Designing a minibinder against a Streptomyces DUF5753 domain-containing protein

Target sequence: MPEGVPARGNPGRHRLRRTFLHNYENRVIPGILQTTGYAGHVFSCHCPPLDDEEIEGRVQTRLARHALLRRRPAPIVSFVLEQSVLTRPIGGEHVLKEQFHHLLDVARLRHVDIQVMPPTRRTHAALNGPIFLLETPEHEQLAYVEGQDGGSFVSDQARRNHLFTRYSLLRAQAHTPEDSLKLIREIAEAL

Starting binder sequence: MSRRERRKEKRKAIKEFFDIVLDDYEITLSELIESGFSPEEVEKKEKQKEKIKKEAEEILEAV

Folding the sequences together gives this model.
């Protein structure tokens, strides 16, 4: 640690050997953050229609992935959600209220940041779908994006670097984590 | 931490990553169906899902 400056938080093992996971969403709540009710509604829109047993199975599979957020060691995770994701009427008032309270609960985890991107001209998501980024403990980068041509993993290193930079800009332009949680709470309260 | 343990940790992180990505693809497909995509467009998207799954497996194998 630099001399004369107090150590910031946990400068040791957490900073040196952690997985980083980043997700930008402009459509629905990220699957890893979805409640039972929200995920059930999403799967109920499937075509061809799923029967109730298959919906329940897919919901349970999705919910099992929530363990990633609480495992030891857990990744450091950030989410940037377009505000429109929060106003989409998935599942109705009750489902959404439960979903938003869950976001507030998950955000209490010290390794999880949830930020909301305000509706601005800079958020012209017509060309941008979800972005998923991973940095492994060995500092390797993986990136997945959806665009006009469908989705793919990004093999080109220069393009991967560009996507990590773009995500950093998205985080800088979004509401702070604290203001984002205030907004989520306000939206939930208005339901 | 040993080199073997580091590799195991890396593979776990990568597996978790593409499980999340593939799960998100299922969400996107459901949204497309709500938008009235034709059976041909749905079939094309299902083929893309298989391609993405294959790419993820190849990335994991190279680790």
């Amino acid at each position: 640690m630099p001399e004369g400056v107090p150590a910031r938080g946990n400068p040791g093992r957490h900073r040196l050997r952690r997985t980083f996971l980043h997700n930008y969403e402009n459509r629905v709540i990220p699957g890893i953050l979805q409640t039972t009710g929200y995920a059930g509604h999403v799967f109920s829109c499937h075509c061809p229609p799923l029967d109730d047993e298959e919906i329940e199975g897919r919901v349970q599979t999705r919910l099992a992935r929530h363990a990633l957020l609480r495992r030891r060691p857990a990744p450091i995770v950030s989410f940037v959600l377009e505000q429109s994701v929060l106003t989409r009427p998935i599942g109705g008032e009750h489902v959404l209220k439960e979903q938003f309270h869950h976001l507030l609960d998950v955000a209490r985890l010290r390794h999880v940041d949830i930020q909301v991107m305000p509706p601005t001209r800079r958020t012209h998501a017509a060309l941008n779908g979800p972005i998923f980024l991973l940095e492994t403990p060995e500092h390797e980068q993986l990136a997945y994006v959806e665009g006009q041509d469908g989705g793919s993993f990004v093999s080109d290193q220069a393009r991967r670097n560009h996507l990590f930079t773009r995500y950093s800009l998205l985080r800088a332009q979004a509401h702070t984590p604290e203001d984002s949680l205030k907004l989520i709470r306000e939206i939930a309260e208005a339901l | 931490m040993s080199r073997r343990e580091r590799r195991k940790e890396k593979r776990k992180a990568i597996k978790e990553f593409f499980d999340i990505v593939l799960d998100d693809y299922e969400i996107t497909l459901s949204e497309l169906i709500e938008s009235g995509f034709s059976p041909e467009e749905v079939e094309k998207k299902e083929k893309q899902k298989e391609k993405i799954k294959k790419e993820a497996e190849e990335i994991l194998e190279a680790v």

Every structure and every effect on binding here is a computed prediction, presumably a reasonable guess but never a measurement.

Design 1. Problem: The starting binder is our first parent, the design to beat. We swap S to N at position 30, in its first helix, where serine grazes target V42, C45 and H46. Does this weaken or strengthen the predicted grip? Solution: It strengthens it, and the swap is kept. N30 lightly touches target V42, F43 and H46. The longer side chain may fit this patch better, though such faint contacts explain little.

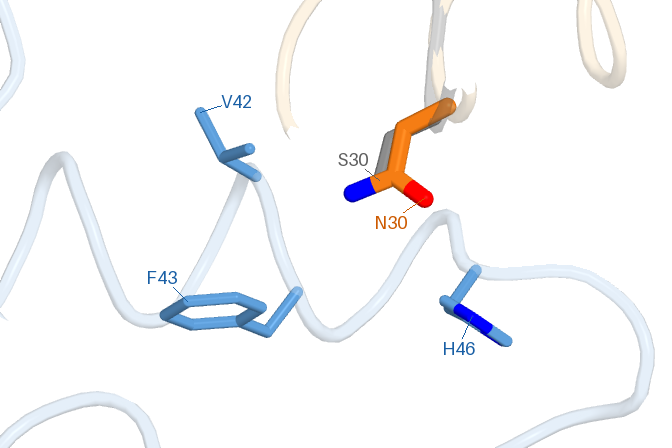
S to N at position 30 near target V42, F43 and H46, with the old side chain gray, the new one orange and target residues blue. Each close-up shows one of several predicted models, with close polar atoms joined by dashes; a bond that most other predictions lack is treated as absent in the text.

Design 2. Problem: We swap K to W at position 45, in the binder's second helix, where lysine skims target Q148 and G150. Does predicted binding go down? Solution: No, it goes up, and W45 joins the parent. Tryptophan rests against target D149 and G150, while binder T28 gains contact with target E146. A broad ring probably suits this loop because glycine leaves the backbone accessible.

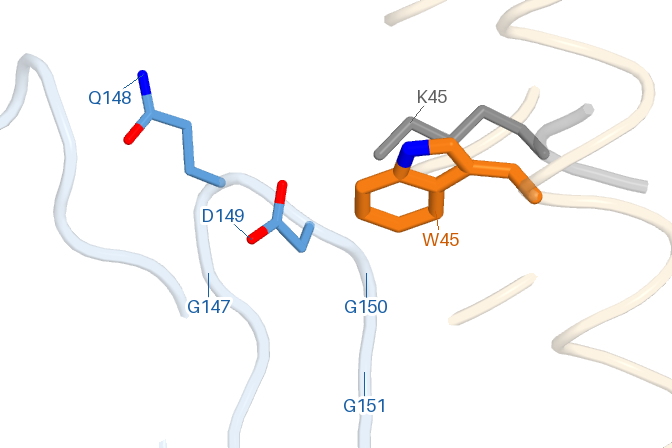
K to W at position 45, beside the target stretch from G147 to G151.

Design 3. Problem: Binder Y25, in the first helix, only brushes target Y144, E146, G150 and G151. Is predicted binding lower or higher after swapping Y to H at position 25? Solution: Much lower, so the parent stays. H25 just reaches target Y144 and E146, while binder T28 loses its packing against target E146, and binder W45 against target D149. In this parent, tyrosine may help hold its neighbors in place.

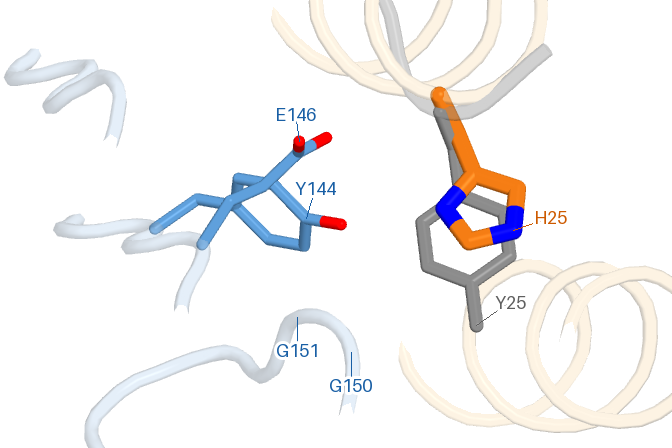
Y to H at position 25, with target Y144, E146, G150 and G151.

Design 4. Problem: We swap N to D at position 30 and E to W at position 55. In the parent, N30 leans on target H46, and E55, in the second helix, on target F153. Does the pair weaken or strengthen the modelled grip? Solution: It weakens it greatly, and both are dropped. The binder cannot be placed reliably, so there are no new contacts to read, and neither swap can be singled out.

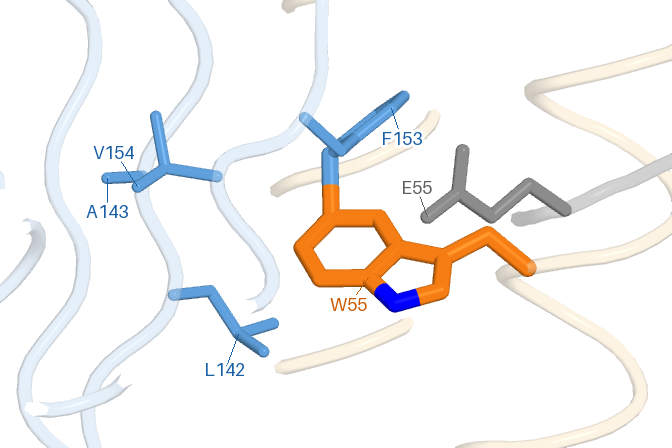
E to W at position 55, with target L142, A143, F153 and V154.

Design 5. Problem: In the first helix, we swap E to I at position 9 and I to H at position 14. Binder E9 touches target P73, and binder I14 meets target T136 and L142. Does expected binding go down? Solution: Yes, sharply, and neither is kept. The binder shifts, with I9 finding no stable partner and H14 retaining only target L142. A polar ring may suit that greasy spot poorly, but either swap could be responsible.

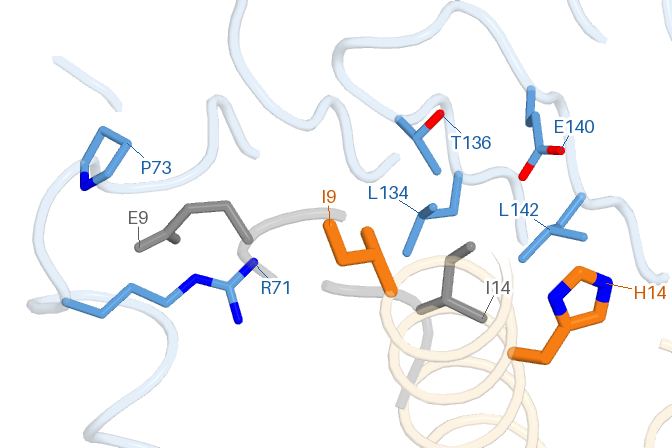
E to I at position 9 and I to H at position 14, with target P73, T136 and L142.

Design 6. Problem: Binder F18, in the first helix, nestles against target L142 and F153. Is computed binding lower or higher after swapping F to W at position 18? Solution: Far lower, so phenylalanine stays. No dependable bound arrangement emerges. One plausible reading is that this hydrophobic space has no room for the larger ring.

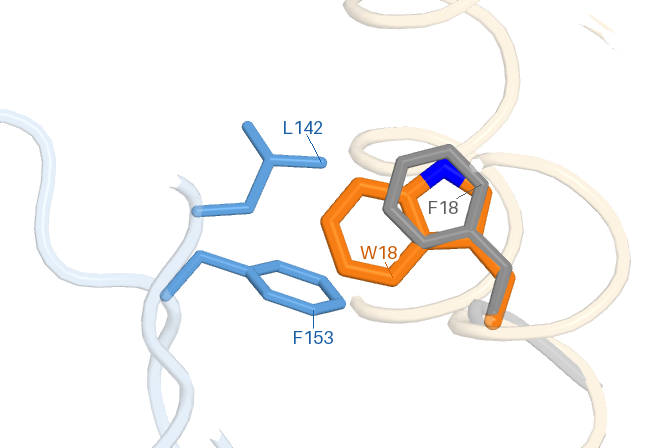
F to W at position 18, beside target L142 and F153.

Design 7. Problem: We swap E to Y at position 31, late in the first helix, where glutamate touches target R27 and forms a salt bridge with target R88. Does that weaken or strengthen the predicted grip? Solution: It strengthens it, giving a new parent. Y31 lies against both arginines, and binder W45 gains target E146, although binder Q48 loses target G150 and G151. Aromatic rings pair well with arginine's flat, charged end, which may outweigh the lost salt bridge.

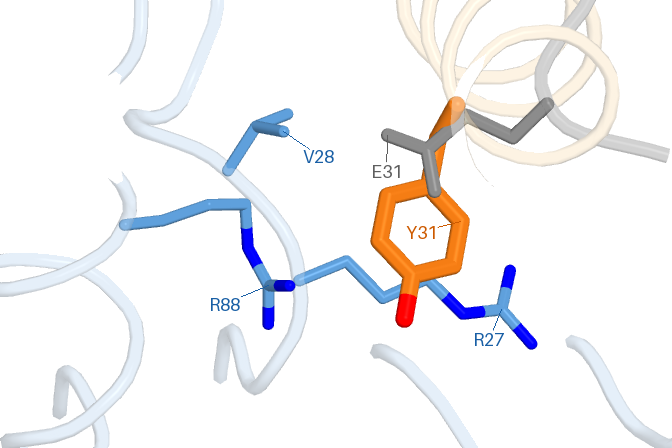
E to Y at position 31, with target R27, V28 and R88.

Design 8. Problem: Binder W45 now covers target E146, Q148, D149 and G150, and hydrogen bonds to the backbone of that Q148. After we swap W to N at position 45, does predicted binding fall? Solution: Yes, steeply, and tryptophan is retained. N45 makes no lasting contact, and binder T28 loses its hydrogen bond to target E146. Asparagine is probably too small to span the loop.

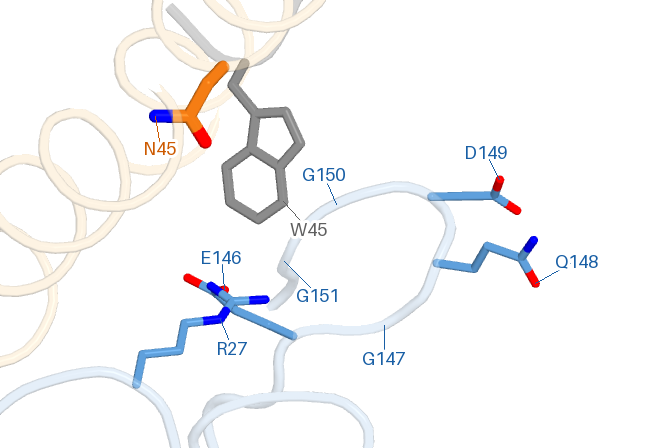
W to N at position 45, with target R27 and E146 through G151.

Design 9. Problem: We swap N to P at position 30 and I to V at position 33. Binder N30 touches target V42 and hydrogen bonds to its backbone, while binder I33 meets target H46 and C47. Is modelled binding lower or higher? Solution: Lower, so the parent stands. P30 contacts target V42, C45 and H46 without that bond, and V33 scarcely reaches target C45 and C47. Proline may strain the first helix, but the swaps are not tested separately.

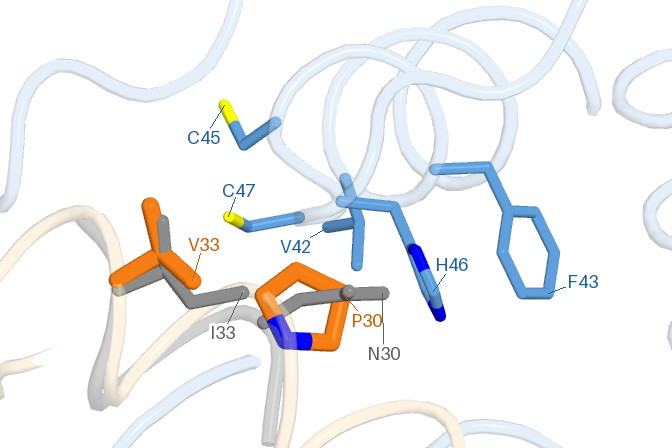
N to P at position 30 and I to V at position 33, with target V42, C45, H46 and C47.

Design 10. Problem: Binder F17, midway along the first helix, sits among target L21, F132, L133, L134 and L142. Does swapping F to W at position 17 weaken or strengthen the expected grip? Solution: Neither, it is essentially unchanged, and F17 stays. Tryptophan keeps those partners and adds target A143, Y144 and F153. This hydrophobic surface seems roomy enough for either ring, with phenylalanine already sufficient.

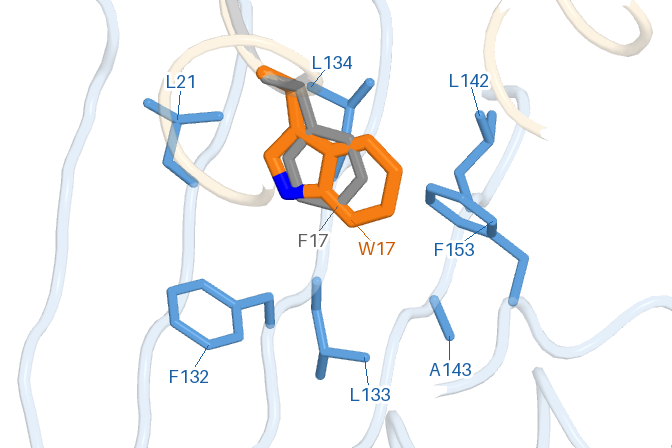
F to W at position 17, among target L21, F132, L133, L134 and L142.

Design 11. Problem: We swap I to V at position 33 and Q to N at position 48. Binder I33 touches target H46 and C47, and Q48, in the second helix, hydrogen bonds to the backbone of target D149. Does computed binding go down? Solution: No, it stays about level, and neither is adopted. V33 retains target C47, while N48 meets target G150 and bonds to the backbone of target G151. One backbone bond may stand in for another.

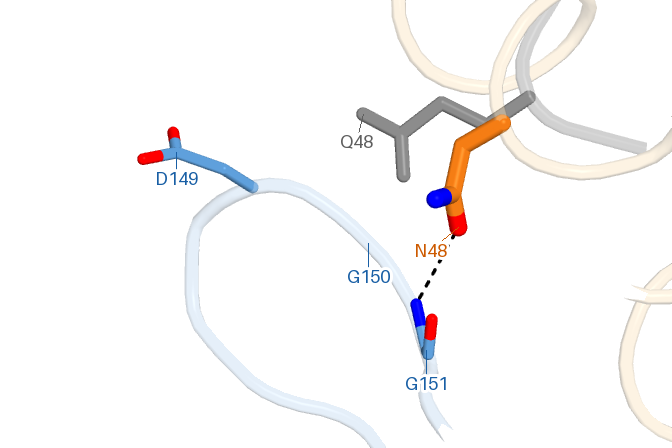
Q to N at position 48, with target D149, G150 and G151.

Design 12. Problem: We swap W to Y at position 45, replacing the ring that lies across target E146 and Q148 through G150. Is predicted binding lower or higher? Solution: Lower, so W45 remains. Tyrosine touches target G150 and hydrogen bonds to the backbone of target G147, but covers less of the loop. Taken with lysine and asparagine, this suggests that a wide, flat surface matters here.

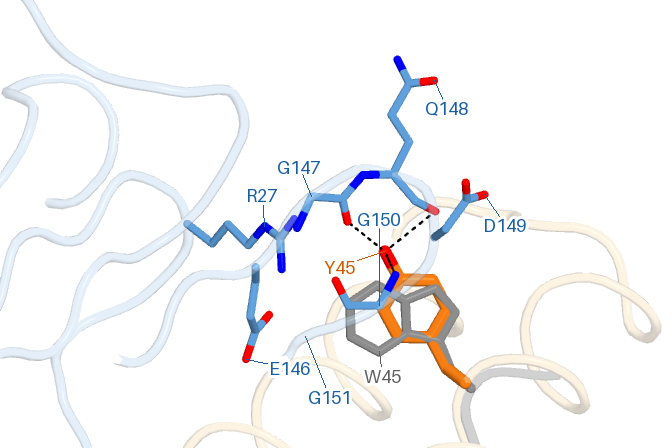
W to Y at position 45, with target R27 and E146 through G151.

Design 13. Problem: Binder E16, in the first helix, touches target L68 and forms a salt bridge with target R71. Does swapping E to M at position 16 loosen or tighten the modelled grip? Solution: Neither, it hardly moves, and the parent is unchanged. M16 sits against target L68 and P75, and binder I20 also reaches that leucine. Added hydrophobic contact may offset the lost charge pair.

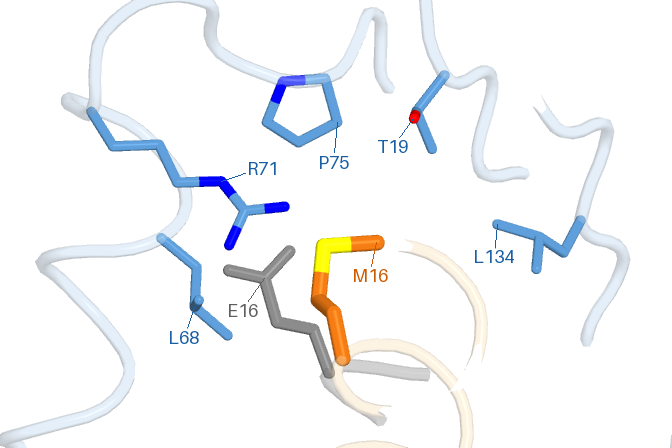
E to M at position 16, with target L68, R71 and P75.

Design 14. Problem: We swap I to D at position 27, in the first helix, where isoleucine presses on target V28 and R62. Does expected binding drop? Solution: No, it holds roughly level, and I27 stays. Aspartate touches target V28 and V42, hydrogen bonds to target Q34 and forms a salt bridge with target R62. These bonds may only repay the cost of stripping water from a charged group.

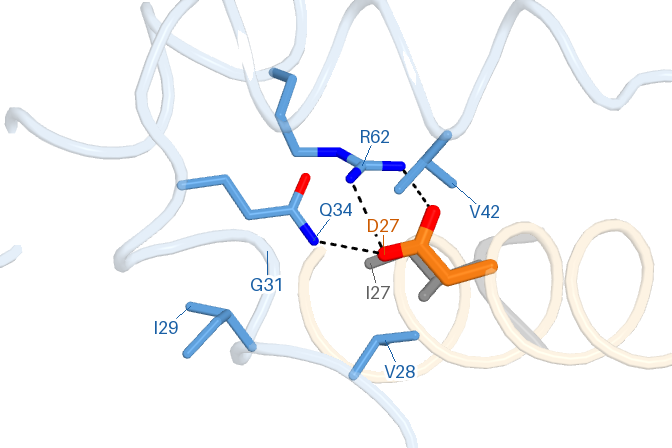
I to D at position 27, with target V28, Q34, V42 and R62.

Design 15. Problem: Binder N30 rests on target V42 and bonds to its backbone. Is computed binding lower or higher after swapping N to H at position 30? Solution: Essentially the same, so asparagine is kept. Histidine contacts target V42, F43 and H46, and hydrogen bonds to the last of these. Either neutral polar side chain can apparently find a partner here.

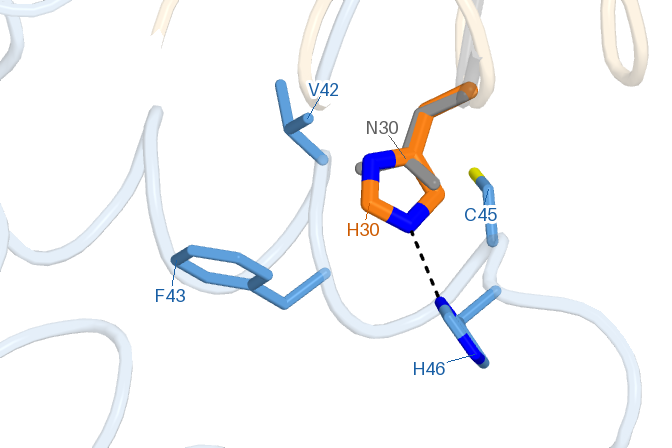
N to H at position 30, with target V42, F43, C45 and H46.

Design 16. Problem: We swap Y to H at position 25 and I to L at position 52. Binder Y25 grazes target Y144, E146, G150 and G151, while I52, in the second helix, meets target Y144 and G151. Does the pair weaken or strengthen the predicted grip? Solution: It strengthens it, and both are kept. The backbone of H25 hydrogen bonds to target E146, and L52 settles against target Y144 and F153. Histidine alone fares much worse in design 3, so its surroundings seem to matter. Leucine may repack the site to suit it, but the parent has also acquired Y31, and leucine is never tested alone.

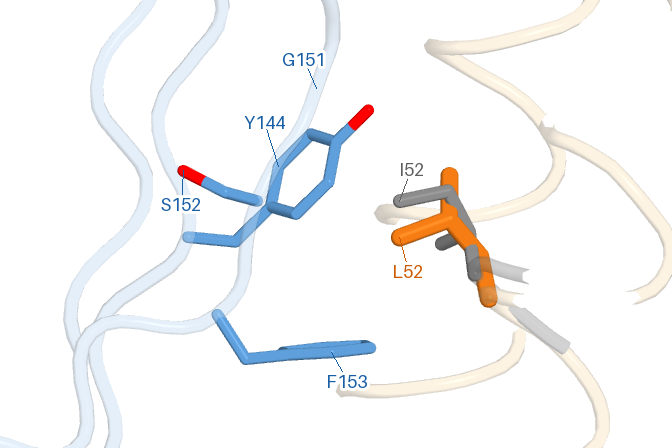
I to L at position 52, with target Y144, G151, S152 and F153.

Design 16 is the best overall, predicted to bind far better than the starting binder and with a confidently modelled interface. It carries H25, N30, Y31, W45 and L52.

Final binder sequence: MSRRERRKEKRKAIKEFFDIVLDDHEITLNYLIESGFSPEEVEKWEKQKEKLKKEAEEILEAV

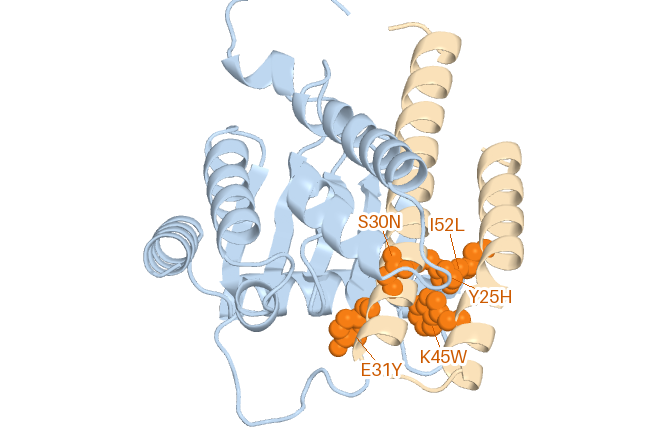
The final complex, with the target pale blue, the binder pale orange and side chains that differ from the start as orange spheres.

What, then, does this target want? The predictions favor a hydrophobic center, with binder I14, F17, F18, I20, V21 and L52 covering the target strands around F132, L142, Y144 and F153. Position 17 accepts phenylalanine or tryptophan, whereas position 18 favors phenylalanine. Nearby, binder E16, D23 and E26 pair with target arginines, although methionine serves about as well at 16.

Around that center, the predictions favor tryptophan at binder position 45 against the target's glycine-rich loop, tyrosine at 31 against its arginines, and asparagine or histidine at 30. Position 27 takes isoleucine or aspartate, and histidine at 25 is supported only in the company of binder L52 and Y31.

They argue against smaller side chains at 45 and tryptophan at 18, and against the binder pairs D30 with W55, I9 with H14, and P30 with V33. Extra contacts alone, as at position 17, need not improve predicted binding.